# Substitutions in a minibinder against dihydrofolate reductase

A helical methionine sits at the heart of this site on Entomoplasmatales dihydrofolate reductase, and two helices of the starting 81-residue minibinder close around it. Beside it lie a hydrophobic pocket and loops bearing polar and basic side chains.

Target sequence: MIKLVWAQSMNGVIAKDNNLPWNIKEEMQHFVKTTINHDVLMGRKTWDSLYQKPLKHRKNIVLSHQKNLQLPEGVLLISDLNNFIKPYQNSSKELIVIGGREVFDLVLPYADELIVSYIKDNYVGDIYAPNINSDEWHSTSVEPHLLFDVVTYVRNS

Starting binder: SFRFRYVDALADAPPIVFRAYELFMAFRRAGGAAYSSRQIRETIAATERAYASLPDTEENAELREALREMLEELRRELRSR

This is the structural model for those sequences.
């Protein structure tokens, strides 16, 4: 089971200067609940934004071709996405992809679910969310909140 | 990002702590330079009050670490003026 998880503004922004442009406590709570106790895949830029501090109670997995990347104990470096994801395909074991945009694009062809927080405002940003093609994906649930909605998408048959 | 490093602690932070975090992130998003020395001192004071509100316990250790990092950055900016 491969899931992509992100938060975006109404105008599709997911980052500005390697940060989120909003501060919404309930969306942080949603991110923690969705990712905790799971295997979490991220790109090198997303990992760099953690400054060597792995996300607690999650298996941190970093996708990079940089062979000399120094990682803390317990953080897994991978460079071969296609072989790495095979155990999660047709399996109840979950892989949660948290970004960035390049990693979302690489994994999207293999994803089973998209879990997207839509922040109820427009923001200025420099990185945008992937396009969700309605020919390939449909929404199965909407969880409403005051400042955002969580929409879950599954792949069309 | 500062948010990702402390997301677990911030998700459950008391209101006084989350308010200090909001003020700090507004300072960072403005690039610091848009803040006057007075605004920086006000943000420091709010952050110090949040820090003082947290007993020195294991369950508060990560929030206390986050607040110390915020104070270090704010104080560094104030000194550069």
């Amino acid at each position: 089971m491969i899931k992509l998880v992100w938060a975006q503004s109404m105008n599709g922004v997911i980052a500005k200067d390697n940060n989120l442009p909003w501060n919404i406590k309930e969306e942080m709570q949603h991110f923690v609940k969705t990712t905790i106790n799971h295997d979490v895949l991220m790109g090198r830029k997303t990992w760099d934004s953690l400054y060597q501090k792995p996300l607690k109670h999650r298996k941190n997995i970093v996708l990079s071709h940089q062979k000399n990347l120094q990682l803390p104990e317990g953080v897994l470096l991978i460079s071969d996405l296609n072989n790495f994801i095979k155990p999660y395909q047709n399996s109840s074991k979950e892989l949660i992809v948290i970004g960035g945009r390049e990693v979302f694009d690489l994994v999207l062809p293999y994803a089973d679910e998209l879990i997207v927080s839509y922040i109820k405002d427009n923001y200025v940003g420099d990185i945008y969310a992937p396009n969700i093609n309605s020919d390939e994906w449909h929404s199965t649930s909407v969880e409403p909140h005051l400042l955002f909605d969580v929409v879950t998408y599954v792949r069309n048959s | 990002s500062f948010r990702f490093r402390y997301v677990d602690a911030l998700a459950d932070a008391p209101p006084i702590v989350f308010r200090a975090y909001e003020l700090f992130m507004a300072f960072r998003r403005a690039g610091g330079a848009a803040y006057s020395s007075r605004q920086i001192r006000e943000t420091i004071a709010a952050t110090e009050r949040a820090y003082a509100s947290l007993p020195d316990t294991e369950e508060n250790a990560e929030l206390r670490e986050a607040l110390r990092e915020m104070l270090e950055e704010l104080r560094r900016e104030l000194r550069s003026r």

All structures and binding changes here are computed, not measured. Each candidate is built on the best design so far and compared with it.

## R5F

Binder Arg5, in the first helix, lies against target Leu50, Tyr51 and Lys53, with a backbone hydrogen bond to Lys53. Looking at R5F, the predicted binding verdict is strongly unfavorable. Phe5 only grazes the target, the binder shifts, and its Arg3 loses a salt bridge to target Glu27. A rigid ring probably cannot follow this surface as arginine does.

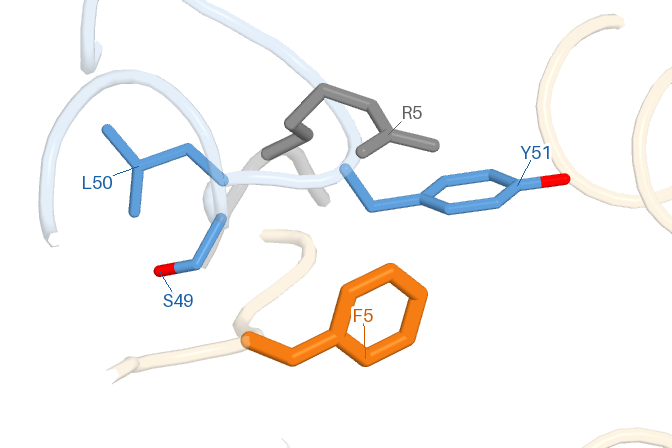
R5F near target Ser49, Leu50 and Tyr51, with the old binder overlaid on the new pose, the old side chain gray, the new one orange and target residues blue. Throughout, dashed lines are the polar contacts of just the one model drawn; a bond that most other predictions lack is treated as absent in the text.

## V7Y + L10M

In the same helix, Val7 nestles against target Met28, Phe31 and Val32, while Leu10 brushes Lys25 and Met28. Under V7Y + L10M, the interface is expected to become much weaker. No reliable pose emerges. Tyrosine may overfill the valine's space, although its effect cannot be separated from the methionine's.

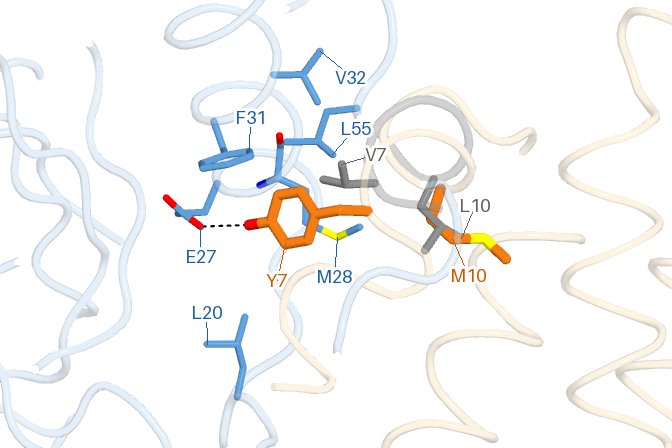
V7Y + L10M near target Met28, Phe31 and Val32.

## R5M + F18M

Binder Arg5 rests on target Leu50, Tyr51 and Lys53, and Phe18, in the second helix, covers Lys25 and Met28. Variant R5M + F18M, modelled against the target, shows a large loss in affinity. Met5 retains only Tyr51 and Met18 only Lys25. Reduced packing on either side could be responsible.

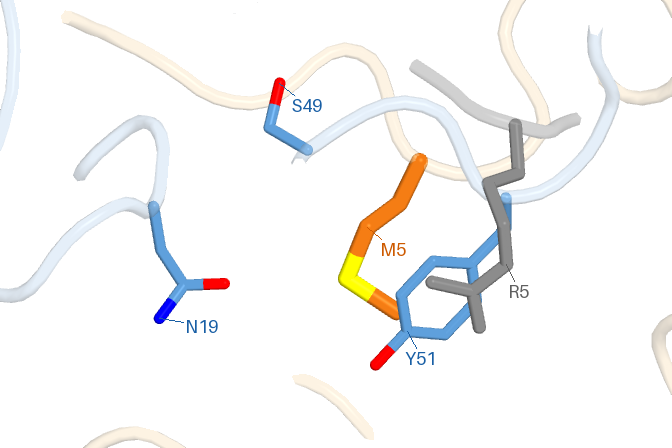
R5M near target Asn19, Ser49 and Tyr51, with the old binder overlaid on the new pose.

## A11G + R29K

Binder Ala11 touches target Met28 and Gln29, its backbone hydrogen-bonding to Gln29. Arg29, in the second helix, bonds to Asn23 and the backbone of Leu20 and Trp22, and leans on Pro21. A11G + R29K leaves predicted binding about as is and is not kept. Gly11 preserves the backbone bond, Lys29 makes no lasting contact, and binder Tyr6 picks up target Lys53. The arginine's network appears dispensable in this combination.

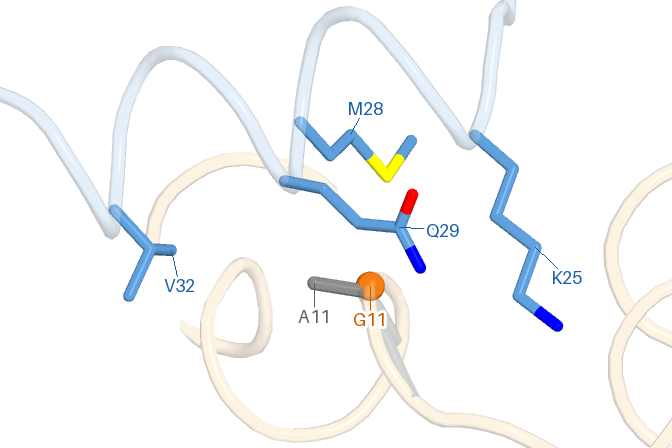
A11G near target Lys25, Met28, Gln29 and Val32.

## A13E

Ala13, in the loop after the binder's first helix, hydrogen-bonds through its backbone to target Lys25. A13E seems to diminish computed affinity sharply. The complex cannot be placed with confidence, so contacts offer no explanation. A nearby lysine is evidently no guarantee that an acid will help.

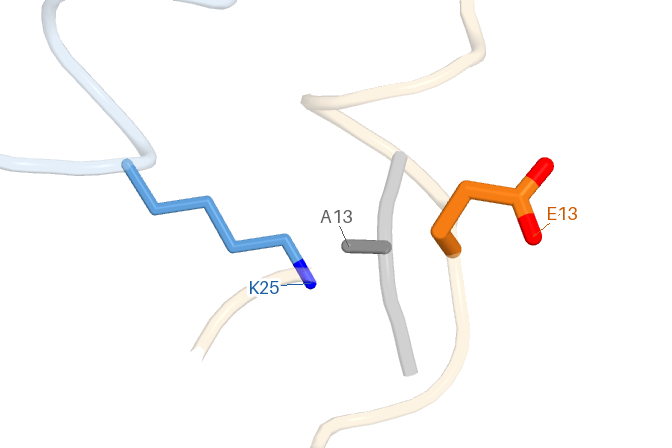
A13E beside target Lys25.

## E22Q

Glu22, in the binder's second helix, just reaches target Asn23. For E22Q, the predicted verdict is neutral, and the glutamate stays. Gln22 makes the same glancing contact, while binder Arg29 loses its bond to target Trp22. The charge at this edge position probably contributes little.

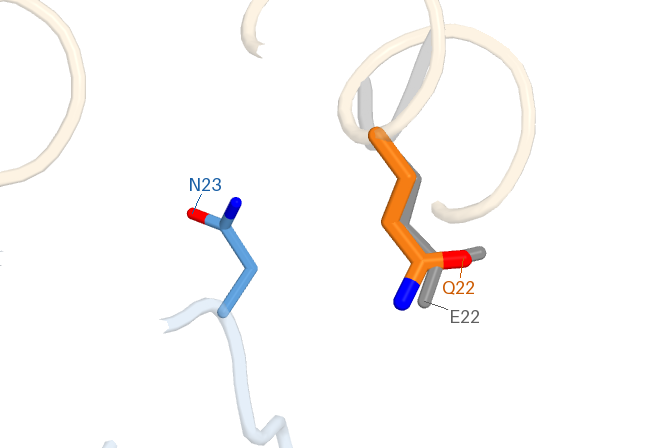
E22Q beside target Asn23.

## F4Y + L10Q

Binder Phe4 occupies the pocket formed by target Phe31, Thr46 and Leu50, and Leu10 skims Lys25 and Met28. Under F4Y + L10Q, the modelled interface becomes far weaker. There is no trustworthy pose to inspect. Both substitutions bring polar groups toward hydrophobic surface, and either might be costly.

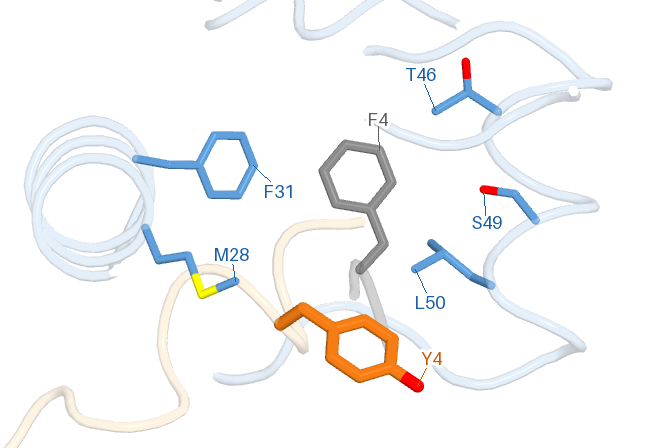
F4Y overlaid on the earlier design's pose, near target Phe31, Thr46 and Leu50.

## A13S + E62D

Binder Ala13 makes its backbone bond to target Lys25, while Glu62, in the fourth helix, forms salt bridges with Lys53 and Lys56. This variant brings a large predicted loss in affinity. Ser13 keeps the bond, but Asp62 reaches only Lys56, and the binder's N-terminal contacts rearrange. Aspartate may be too short to span the lysines, though the serine could share the blame.

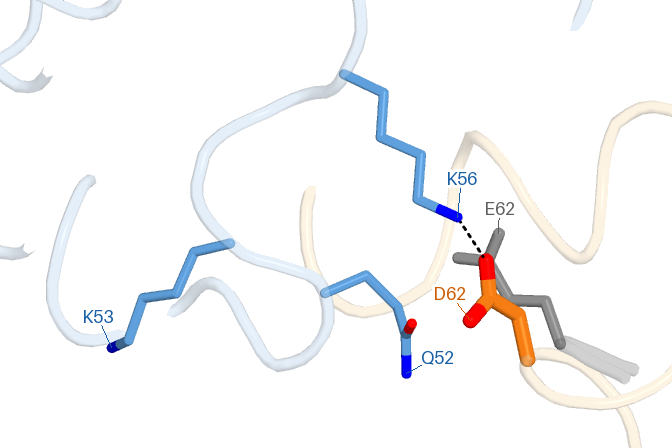
E62D near target Gln52, Lys53 and Lys56.

## F4Y + Y21I

Binder Phe4 sits against target Phe31, Thr46 and Leu50. Tyr21, in the second helix, rests on Asn23 and Met28 and hydrogen-bonds to Asn23. F4Y + Y21I greatly weakens modelled binding. The pose is uncertain, as with the previous Tyr4 candidate. That casts suspicion on the added hydroxyl, but isoleucine also lacks the reach and hydrogen bonding of Tyr21.

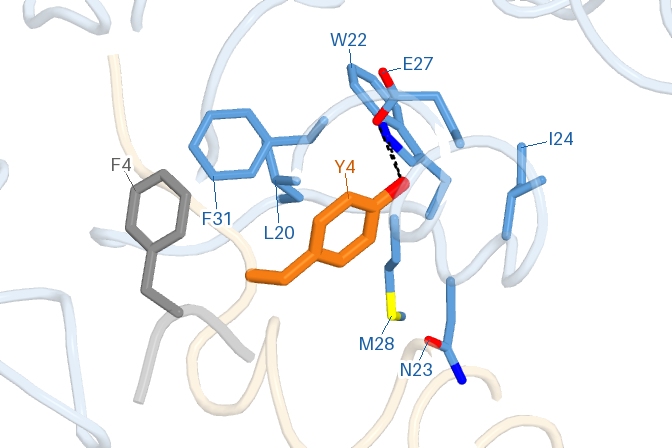
F4Y with target Leu20, Trp22, Met28 and Phe31.

## D12E

Asp12, at the end of the binder's first helix, makes only light contact with target Lys25 and Gln29. D12E seems to enhance predicted affinity, and this candidate becomes the best design so far. Glu12 is just as peripheral, and binder Arg5 stops packing against target Lys53, so the contacts do not explain the gain. Glutamate's greater preference for helices is one possibility.

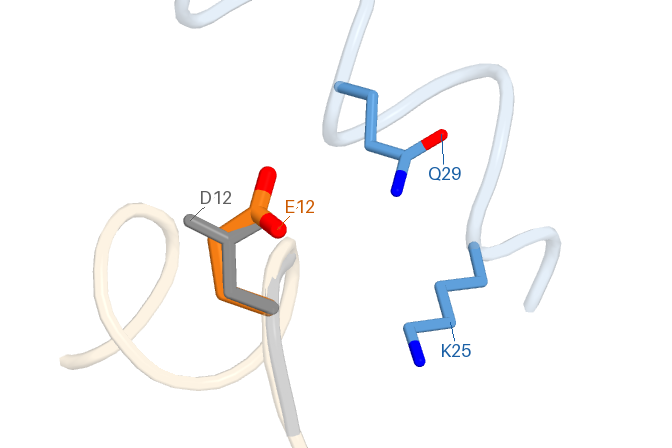
D12E near target Lys25 and Gln29.

## V7W

Binder Val7 fits against target Met28, Phe31 and Val32. Looking at V7W, the computed verdict is heavily unfavorable. Trp7 reaches Leu20 and keeps Met28 and Phe31, but gives up Val32. The binder moves, breaking the bond from its Ser1 to target Ser49 and the Arg3 salt bridge. Together with the tyrosine candidate, this suggests there is too little room for a large ring.

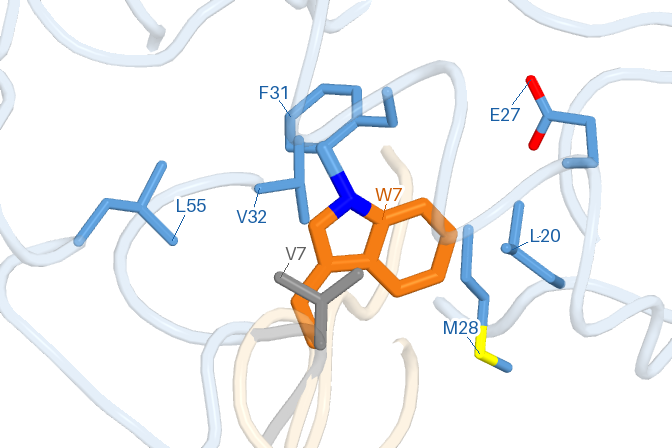
V7W among target Leu20, Met28, Phe31 and Val32.

## F4G

In the best design so far, Phe4 presses against target Phe31 and Leu50. Under F4G, the interface is predicted to become much weaker. Gly4 scarcely meets Ser49 and Leu50, and neighboring binder Arg5 loses Leu50 and its backbone bond to Lys53. Glycine likely leaves the pocket empty and may also loosen the helix.

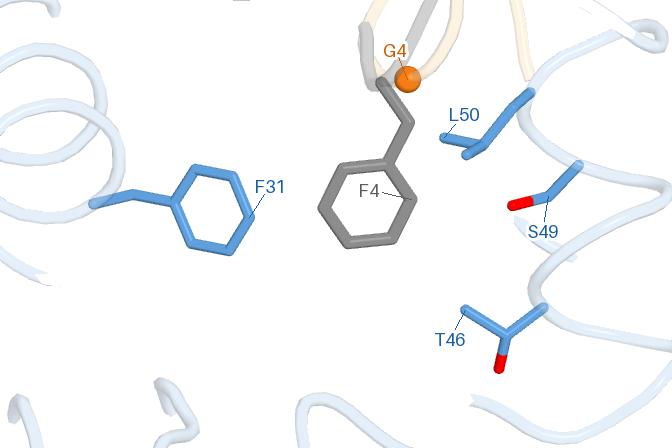
F4G near target Phe31, Thr46, Ser49 and Leu50.

## T47V + A52R

Thr47 and Ala52 belong to the binder's third helix, and neither has a persistent target contact. Variant T47V + A52R shows a gain in modelled affinity, and both substitutions are carried forward with D12E. Val47 and Arg52 also stay clear of the target. Contacts cannot account for the result; an effect on the binder's own fold is conceivable, from either change or both.

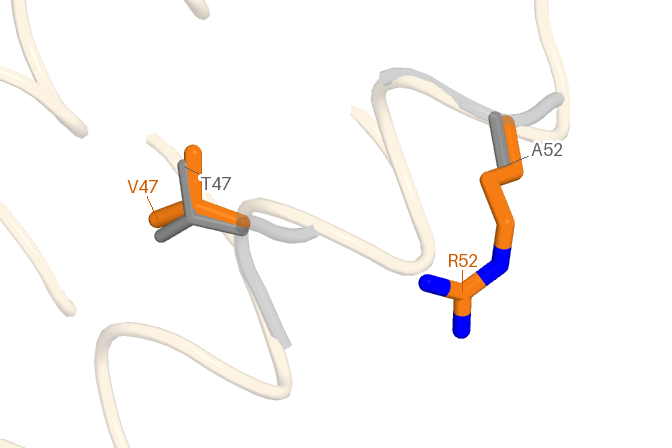
T47V + A52R, with no target residue close enough to draw.

## E22D + E62P

Binder Glu22 grazes target Asn23, and Glu62 pairs with Lys53 and Lys56. E22D + E62P is expected to weaken binding severely. Asp22 gains a hydrogen bond to Asn23, but Pro62 trades the salt bridges for packing on Tyr51 and Gln52, and the N-terminal contacts reshuffle. Lost charge pairing and proline's strain on a helix are plausible causes, though neither is isolated.

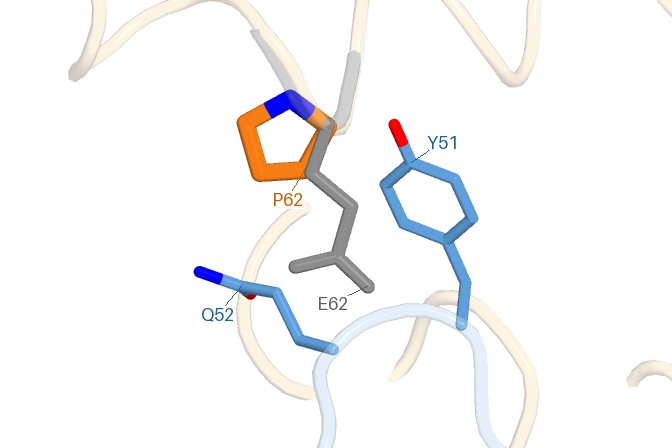
E62P near target Tyr51 and Gln52, with the old binder overlaid on the new pose.

## L10A + R29L

Binder Leu10 now rests on target Met28, while Arg29 lines the loop from Leu20 to Asn23 with hydrogen bonds and packing. L10A + R29L seems to cut predicted affinity steeply. No dependable pose results. Since the Lys29 candidate tolerated losing those bonds, the cause may instead be reduced cover on Met28, or a hydrophobic leucine facing polar backbone.

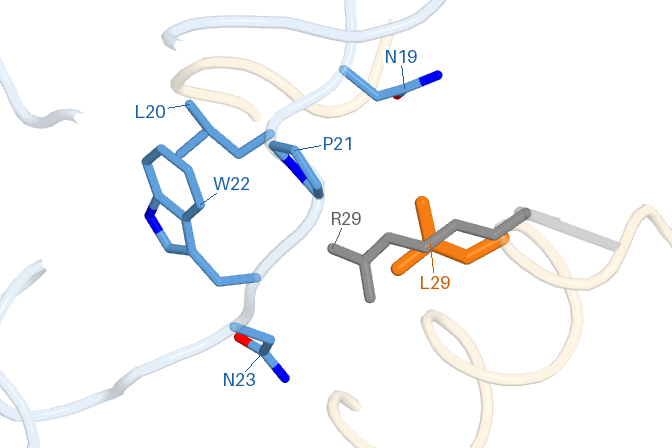
R29L beside target Leu20, Pro21, Trp22 and Asn23.

## A11K

Binder Ala11 lies close against target Met28 and Gln29, with a backbone bond to the latter. For A11K, the modelled binding verdict is very unfavorable. Lys11 keeps these contacts and adds Val32, so the contacts alone do not reveal the problem. With glycine tolerated earlier, a long, charged chain may simply be a poor fit for this close, partly hydrophobic spot.

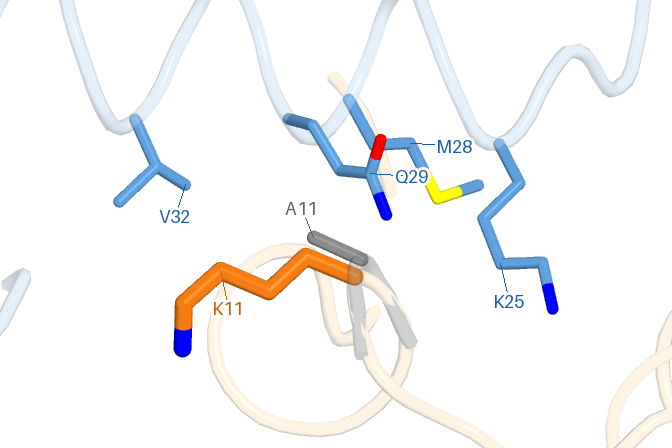
A11K near target Met28, Gln29 and Val32.

## F18Q

Binder Phe18 spreads across target Asn23, Lys25 and Met28. Under F18Q, the computed interface becomes far weaker. Gln18 keeps Lys25 and hydrogen-bonds to Asn23, but both it and binder Tyr21 come off Met28. Methionine at position 18 also lost Met28, suggesting that the broad ring supplies cover that a flexible chain or a new hydrogen bond cannot replace.

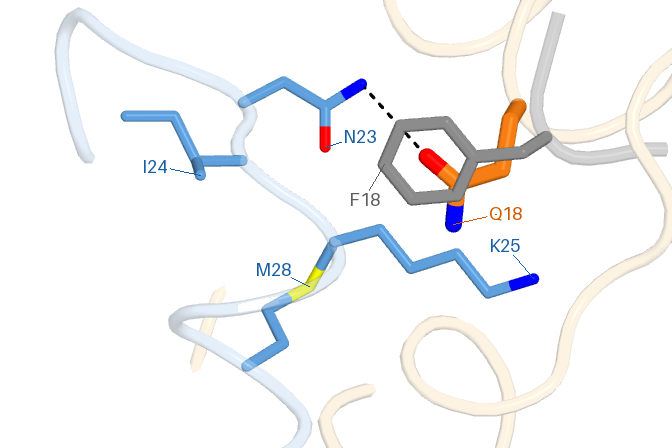
F18Q near target Asn23, Lys25 and Met28.

## A13N + Y21K

The backbone of binder Ala13 bonds to target Lys25, and Tyr21 lies over Asn23 and Met28. Variant A13N + Y21K gives a large drop in expected affinity. Its placement on the target is unresolved. Lysine would put a charge beside Met28, but position 13 has already proved sensitive alone, so either substitution could be responsible.

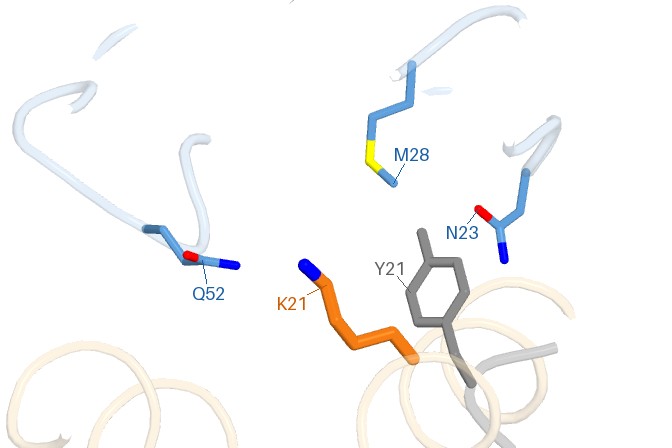
Y21K near target Asn23, Met28 and Gln52.

## R3E + F4L

Binder Arg3 touches target Leu20 and Met28 and forms a salt bridge with Glu27, while Phe4 contacts Phe31, Thr46 and Leu50. R3E + F4L strengthens predicted binding, and both substitutions are kept. Glu3 lies against Asn19 and Leu20 and hydrogen-bonds to the Leu20 backbone. Leu4 retains Phe31 and Leu50 and reaches Leu55. Binder Arg5 also gains a bond to the target Ser49 backbone, and Met25 meets Asn19. The pair may seat the helix more comfortably, but neither substitution can be credited alone.

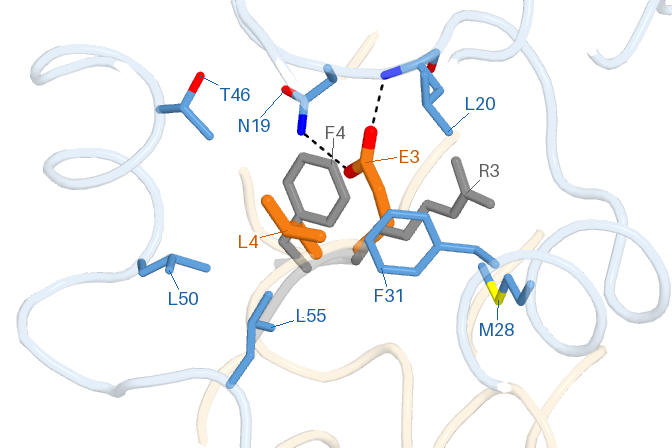
R3E + F4L among target Asn19, Leu20, Phe31, Leu50 and Leu55.

## The resulting design

The best design overall carries R3E + F4L + D12E + T47V + A52R. It is predicted to bind far better than the start, with a confidently modelled interface.

Final binder: SFELRYVDALAEAPPIVFRAYELFMAFRRAGGAAYSSRQIRETIAAVERAYRSLPDTEENAELREALREMLEELRRELRSR

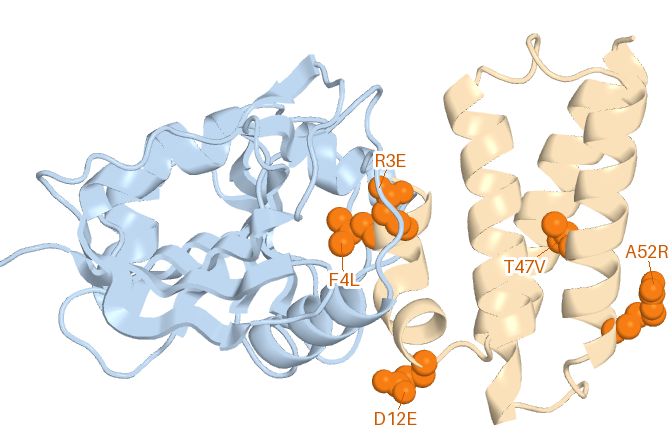
The whole final complex, with the target pale blue, the binder pale orange and side chains that differ from the start shown as orange spheres.

## What this target wants from a binder

The predictions favor well-fitted hydrophobic packing around target Met28, Phe31 and Leu50. Binder position 4 needs a nonpolar side chain that fills its pocket: phenylalanine, or leucine alongside Glu3. Position 7 suits a compact valine, position 11 a very small residue, and position 18 a phenylalanine over Met28. Leu10 and Tyr21 complete that cover and look worth keeping, although they were changed only in pairs.

Around this core, the models favor Arg5 along target Leu50 to Lys53, Ala13 beside Lys25, and Glu62 spanning Lys53 and Lys56, the last again on paired evidence. The Arg3 salt bridge and Arg29 hydrogen bonds appear negotiable in the combinations tried, and position 22 tolerates glutamine. Glu12 and the Val47 and Arg52 pair are favored without a clear explanation at the interface.

The predictions argue against large rings at 7, phenylalanine at 5, glycine and probably tyrosine at 4, lysine at 11, glutamate at 13 and glutamine at 18. Above all, they discourage trading the packing around Met28 and Phe31 for an extra contact elsewhere.